Biochemist: The site on this tRNA methyltransferase combines an exposed strand, rich in leucine, with nearby lysines and an arginine. How does a nanobody satisfy backbone polar groups, greasy side chains and positive charge together?

The target sequence is: MQSIDLRGVTCPTNFVMAKLKLEDIEVGTTVEFLLDDGEPVKNVPRSLKDEGHKLLGLQERDGYYVLTLEKGAE

The starting nanobody is: DVQLVESGGGLVQAGGSLRLSCAASGFTLDDSILYWGRQAPGKGREWVSGINDDSDPKAYASSVKGRFTISRDNAKNTLYLQMNNLKPEDTALYYCAKWDVGDKPNIYWGQGTQVTVSS

Modelled complex:
């Protein structure tokens, strides 16, 4: 499973990075994103869902979150 | 009130099977992002499998892919995890979770059901 670390990157740059990385990923592929607490974990999942990706889970870790989603068709 | 109650855990020999159930109340399954997680002793929580309501996609952690199957029965408001070919490393407290995507990451968890796999 591919894991993309967005910790240390503020909104909206983290969302732009996620979008760009997902452009290289095949539809139907499961991907993980590591997100900081606060605005990133609030905003990035909603923004990716709005782009058509399918959210599958959110795991809290020590000081950050792991978002799991499936690459959706655009 | 949102409630998630897991059941179906137990002691099983390696190679065996168990089916976990998550009875949900206070919401409908078709409006939520639902997933199974697990926590082994002394380790952090691990995402195991998820299912989404839009086109019903299913996904699995690589450690369980091909052995575990997630499903849901919206008429019974119940989420399932069929676990086949169990291994000792699958030993953990298994919990279901509901994630409300929105202004805050609001995650509801059940108390979990223990799965213990002996070699």
């Amino acid at each position: 499973m591919q894991s993309i670390d967005l910790r240390g990157v503020t909104c909206p740059t983290n969302f732009v990075m996620a979008k760009l990385k997902l452009e290289d990923i095949e539809v139907g592929t499961t991907v993980e994103f590591l997100l900081d607490d606060g605005e990133p974990v609030k905003n990035v999942p909603r923004s990716l869902k709005d782009e058509g990706h399918k959210l599958l889970g959110l795991q809290e870790r020590d000081g950050y979150y792991v978002l799991t989603l499936e690459k959706g068709a655009e | 009130d949102v409630q998630l109650v897991e059941s179906g855990g137990g002691l099983v020999q390696a190679g065996g099977s168990l089916r976990l159930s998550c009875a949900a109340s206070g919401f409908t399954l078709d409006d939520s992002i639902l997933y199974w997680g697990r926590q082994a002793p002394g380790k952090g929580r691990e995402w195991v499998s998820g299912i989404n309501d839009d086109s019903d996609p299913k996904a699995y952690a690589s450690s369980v892919k091909g052995r575990f199957t997630i499903s849901r029965d919206n008429a019974k408001n119940t989420l399932y995890l069929q676990m086949n070919n169990l291994k000792p490393e699958d030993t953990a407290l298994y919990y279901c979770a509901k994630w409300d995507v929105g202004d805050k990451p609001n995650i509801y968890w059940g108390q979990g059901t223990q799965v213990t796999v002996s070699s």

Structural biologist: We can compare each mutant with the baseline, meaning the best design so far. All structures and outcomes here come from comparing predicted interfaces, so they are computed, not measured. Numbering runs sequentially along each chain and follows no antibody scheme.

Biochemist: Take P105->G in the binder's CDR3. The proline rests against target V41 and Y65.

Structural biologist: The mutant ranks about level, and the baseline stays. Glycine has no steady partner, while binder D53 gains a salt bridge to target K49. The proline's packing seems dispensable.

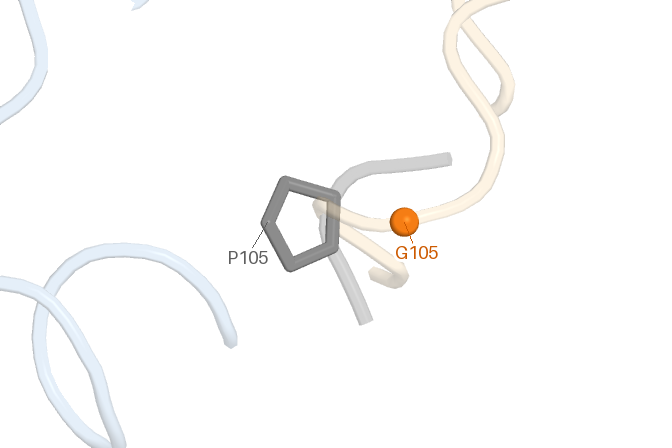
P105->G, with the old binder laid onto the new pose and no target residue near enough to draw; close-ups show old side chains gray, new ones orange and target residues blue. Only one of the repeated predictions is pictured each time, with dashes for its possible hydrogen bonds; the text counts only contacts that most of the models share.

Biochemist: What about K104->S next door? That lysine makes no lasting contact.

Structural biologist: This swap is predicted to boost binding, and it enters the baseline. Serine hydrogen-bonds to the backbone of target V41, binder V101 meets target P45, and binder D53 pairs with target K49. Removing a positive charge near target K42 and R46 may matter as much as the new bond.

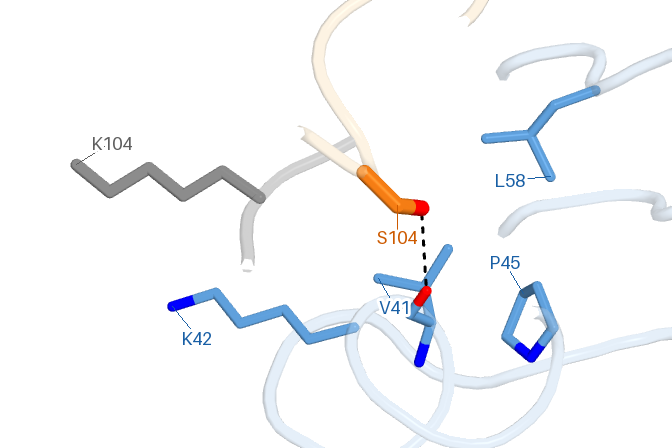
K104->S with target V41, K42, P45 and L58.

Biochemist: Now W99->L with S104->Y. The CDR3 tryptophan spans target P45, L55, G57, L58 and L67, and the serine has that backbone bond.

Structural biologist: Predicted binding hardly moves, so neither is kept. Leucine retains target L55, G57 and L58, while tyrosine lies against target K42 instead of bonding to V41. The swaps could be individually neutral or could offset each other.

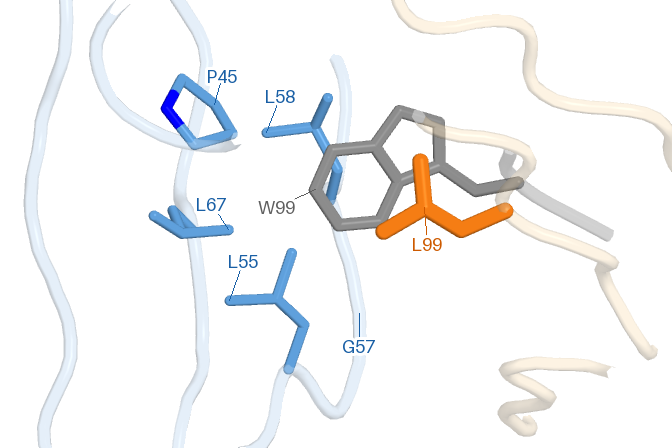
W99->L with target P45, L55, G57, L58 and L67.

Biochemist: In CDR2, A59 sits against target T30. What does A59->F do?

Structural biologist: It ranks far lower, and the nanobody can no longer be placed reliably. There is probably too little room for a rigid ring.

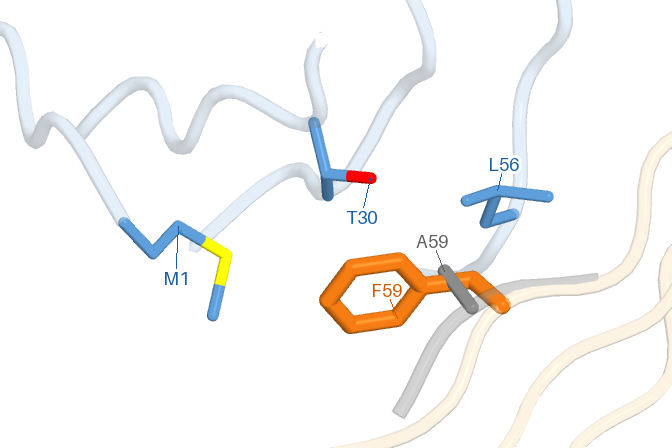
A59->F with target M1, T30 and L56.

Biochemist: And I51->A, where the CDR2 isoleucine only grazes target L56?

Structural biologist: The modelled interface is essentially unchanged, and I51 stays. Alanine grazes the same leucine, suggesting that this side chain contributes little to recognition.

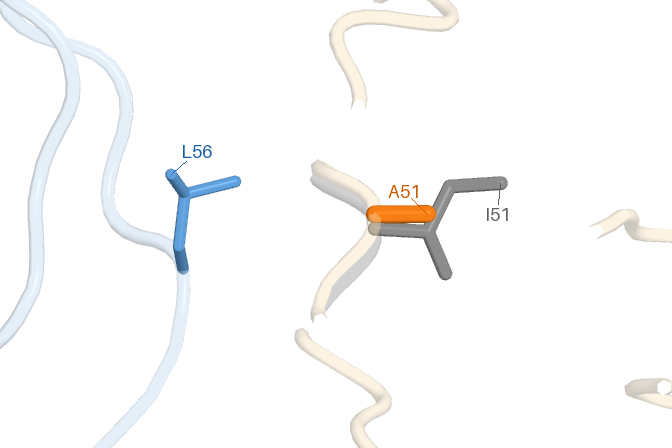
I51->A with target L56.

Biochemist: Suppose W99->M replaces the tryptophan lying across the target's leucine patch.

Structural biologist: That is expected to be a weaker binder. Methionine reaches only target G57 and L58. Binder R45 picks up target Q59, but binder W47, V101 and S104 lose contacts with target Q59, P45 and V41, respectively. Those wider changes may contribute.

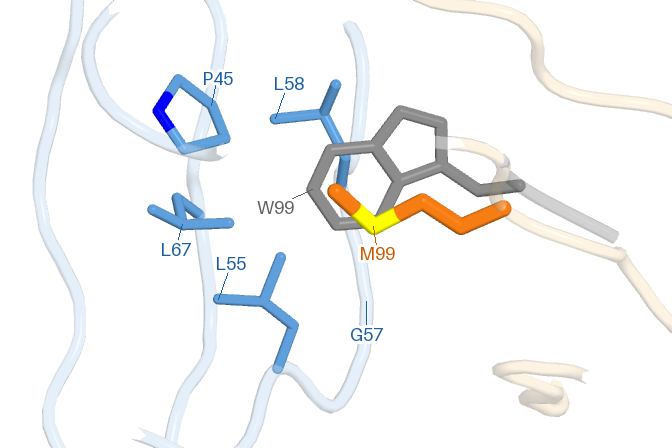
W99->M with target P45, L55, G57, L58 and L67.

Biochemist: How does W99->A compare, taking the ring off that same patch?

Structural biologist: It ranks alongside the baseline and isn't adopted. Alanine touches only target L58, and S104 again loses its bond. However, binder Y35 and W47 add contacts with target Q59, and binder R45 bonds to the backbone of target E60. These may compensate; lost bulk alone cannot explain the methionine result.

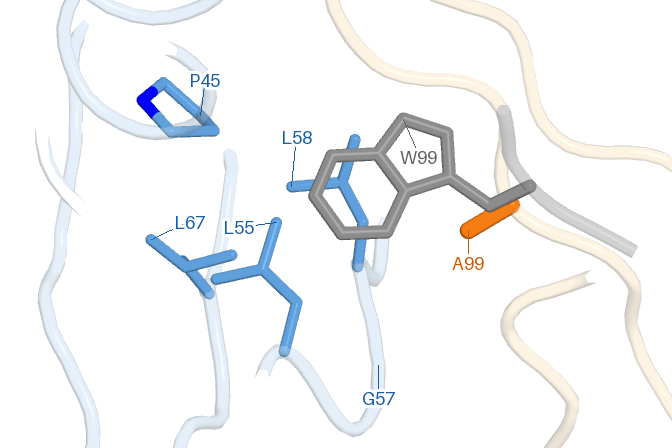
W99->A with target P45, L55, G57, L58 and L67.

Biochemist: D54 in CDR2 forms a salt bridge with target K54. What happens with D54->E?

Structural biologist: No appreciable change is predicted, so aspartate remains. Glutamate keeps the bridge, although binder Y95 loses its hydrogen bond to target Q59. The flexible lysine presumably accommodates either acid.

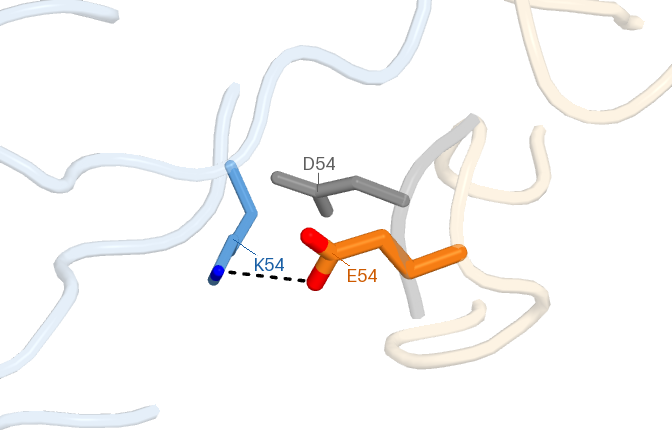
D54->E with target K54.

Biochemist: Consider G50->F, at a CDR2 glycine that just brushes target L56.

Structural biologist: The modelled interface deteriorates sharply, with no dependable binding arrangement. Glycine likely allows a close approach to the strand that a ring would obstruct.

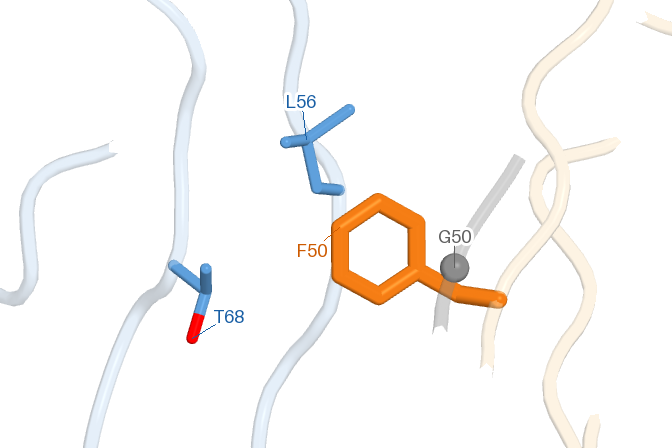
G50->F with target L56 and T68.

Biochemist: What of Y35->R with G50->Y? The glycine lies by target L56, while Y35, in CDR1, covers target G57 and hydrogen-bonds to the L58 backbone.

Structural biologist: Together they are predicted to diminish binding greatly, and the pose is too uncertain to read contacts from. Crowding at position 50 and loss of the original tyrosine's fit are both plausible, but this mutant cannot separate them.

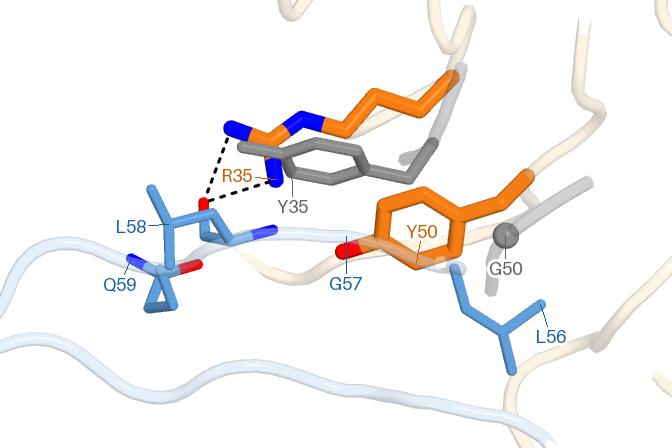
Y35->R and G50->Y with target L56, G57, L58 and Q59.

Biochemist: P57 in CDR2 leans on target K54 and E70. How does P57->A fare?

Structural biologist: It ranks far higher and becomes the baseline. Alanine keeps only the K54 contact, and binder N52 loses its bond to the target L55 backbone. Meanwhile, binder Y35 packs against target Q59, W47 makes a backbone hydrogen bond with that glutamine, and binder R45 bonds to the target E60 backbone. Releasing proline's constraint may let the nanobody settle better along the strand.

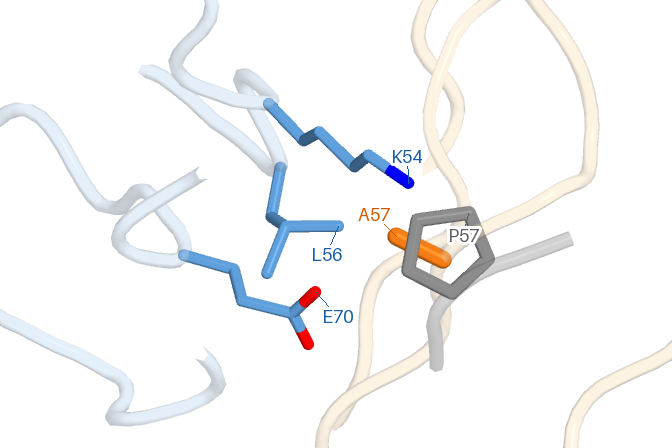
P57->A with target K54, L56 and E70.

Biochemist: Take L34->Y with N52->D. The CDR1 leucine skims target L56, and the CDR2 asparagine lies against target K54.

Structural biologist: This pair ranks lower. Tyrosine finds no steady contact, while aspartate still touches K54. That lysine gains a hydrogen bond from binder S55 but loses its salt bridge to binder D56. Another acid may disturb an already acidic loop, though the tyrosine could equally be responsible.

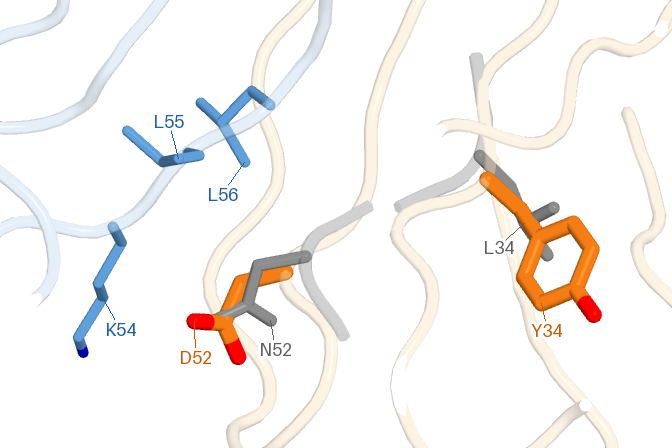
N52->D and L34->Y with target K54, L55 and L56.

Biochemist: And A59->R with G102->Y? The alanine contacts target T30, and the CDR3 glycine scarcely reaches target R46.

Structural biologist: Expected binding is about the same, so the baseline stands. Arginine pairs with target E70, touches L56 and bonds to the G28 backbone, while tyrosine lies against R46. The recently gained contacts with target Q59 and E60 disappear, perhaps cancelling any benefit. Position 59 apparently accommodates a flexible chain more readily than phenylalanine.

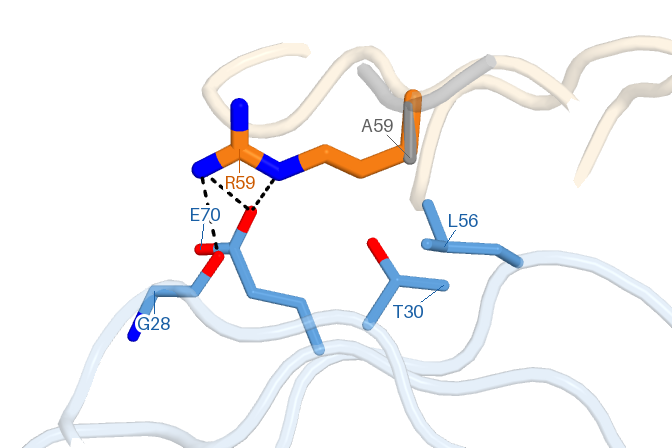
A59->R with target G28, T30, L56 and E70.

Biochemist: V101 in CDR3 nestles among target P45, R46, K49 and L55. What about V101->L?

Structural biologist: The ranking holds steady, and valine stays. Leucine keeps just K49 and L55, and binder S104 loses its bond to target V41, another sign that this bond is probably optional.

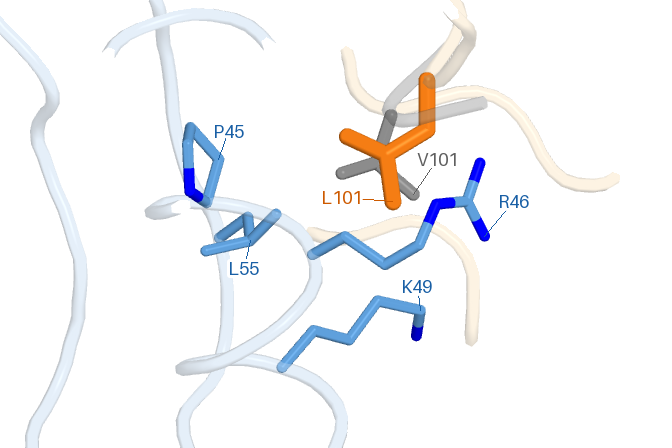
V101->L with target P45, R46, K49 and L55.

Biochemist: Now D53->G with I107->F. The CDR2 aspartate pairs with target K49, and the CDR3 isoleucine touches target L58.

Structural biologist: A much weaker binder is expected. Phenylalanine still meets L58, but glycine gives up the salt bridge. Binder Y35, W47 and R45 lose contacts around target Q59 and E60, although binder D103 gains a bridge to target R46. Lost charge, a looser loop or the larger ring could each contribute.

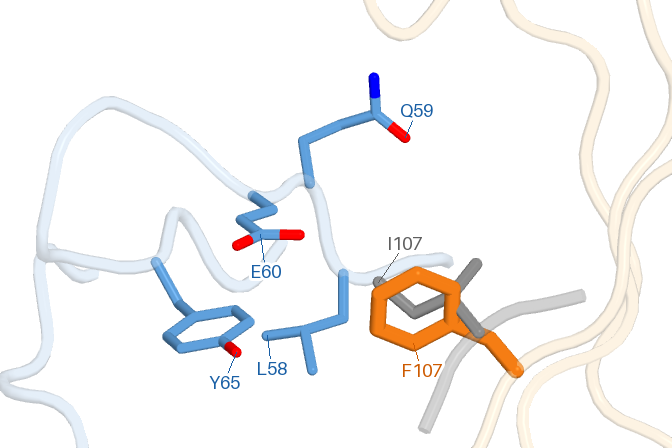
I107->F with target L58, Q59, E60 and Y65.

Biochemist: What happens with L34->M and W99->V? The leucine is at the fringe of target L56, and the tryptophan still covers target P45, L55, G57, L58 and L67.

Structural biologist: The modelled interface improves, and both swaps join the baseline. Methionine remains marginal to L56, and valine touches G57 and L58. Binder I107 now reaches target Q59 and Y65, while binder V101 lets go of target R46 and K49. A compact, branched residue may reseat CDR3, but neither swap can be credited alone.

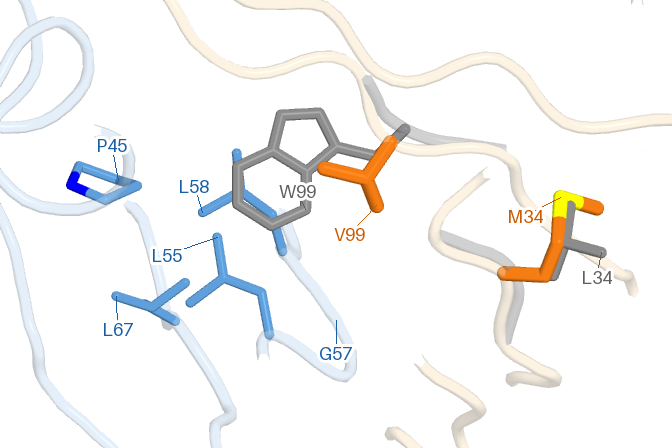
W99->V and L34->M with target P45, L55, G57, L58 and L67.

Biochemist: Consider M34->V with D103->Q. The methionine brushes target L56; the CDR3 aspartate rests on target K42 and pairs with R46.

Structural biologist: The combination is predicted to diminish binding. Valine still brushes L56, while glutamine has no salt bridge and hardly reaches K42. Losing negative charge beside the basic helix is a likely cause, though position 34 may share the responsibility.

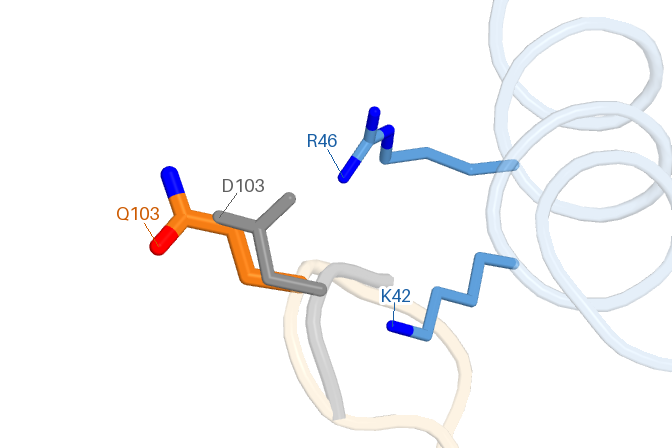
D103->Q with target K42 and R46.

Biochemist: And Y35->R with D103->E? The tyrosine lies along target G57, L58 and Q59, bonding to the L58 backbone, and the aspartate engages target K42 and R46.

Structural biologist: The mutant ranks far lower, and no trustworthy pose emerges. Glutamate preserves the charge, and both mutants containing Y35->R fare badly, so suspicion falls on that swap, although it never appears alone.

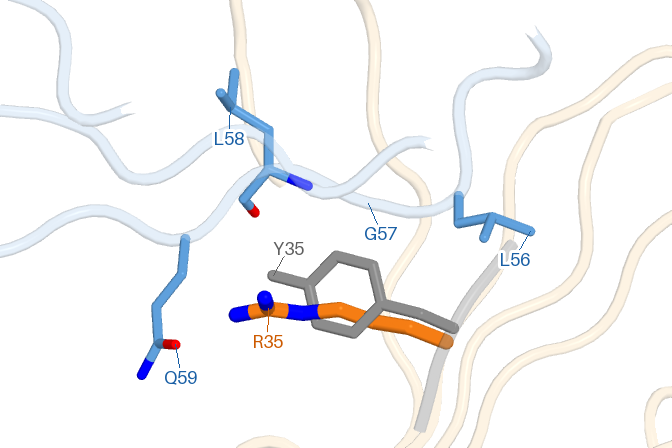
Y35->R with target L56, G57, L58 and Q59.

Biochemist: Which design comes out on top?

Structural biologist: The one carrying L34->M, P57->A, W99->V and K104->S. It ranks far higher than the start, and its interface is confidently predicted.

Its sequence is: DVQLVESGGGLVQAGGSLRLSCAASGFTLDDSIMYWGRQAPGKGREWVSGINDDSDAKAYASSVKGRFTISRDNAKNTLYLQMNNLKPEDTALYYCAKVDVGDSPNIYWGQGTQVTVSS

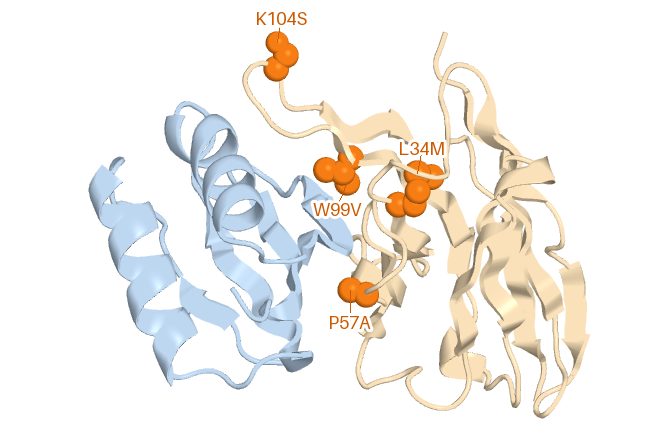
The whole final complex, with the target pale blue, the binder pale orange and side chains that differ from the start as orange spheres.

Biochemist: So what does this target want from a binder?

Structural biologist: The predictions favor close packing along the target strand from L55 to Q59. Binder Y35 and framework W47 supply aromatic surfaces and hydrogen bonds to its backbone, surrounded by hydrophobic I33, V99, V101 and I107. Position 99 need not be large: alanine is tolerated, and valine does well alongside M34, although methionine at 99 ranks lower.

Around that core, they favor acids facing positive charges, with binder D53, D56 and D103 meeting target K49, K54 and R46, respectively. In the binder's loops, alanine is preferred to proline at 57, and serine to lysine at 104.

They argue against aromatic rings at binder position 50 and phenylalanine at 59 and, less certainly because the swaps come in pairs, against arginine at 35 or removing the acids at 53 and 103. Extra contacts at one residue are no guarantee of stronger predicted binding, so check what each swap does to the rest of the interface.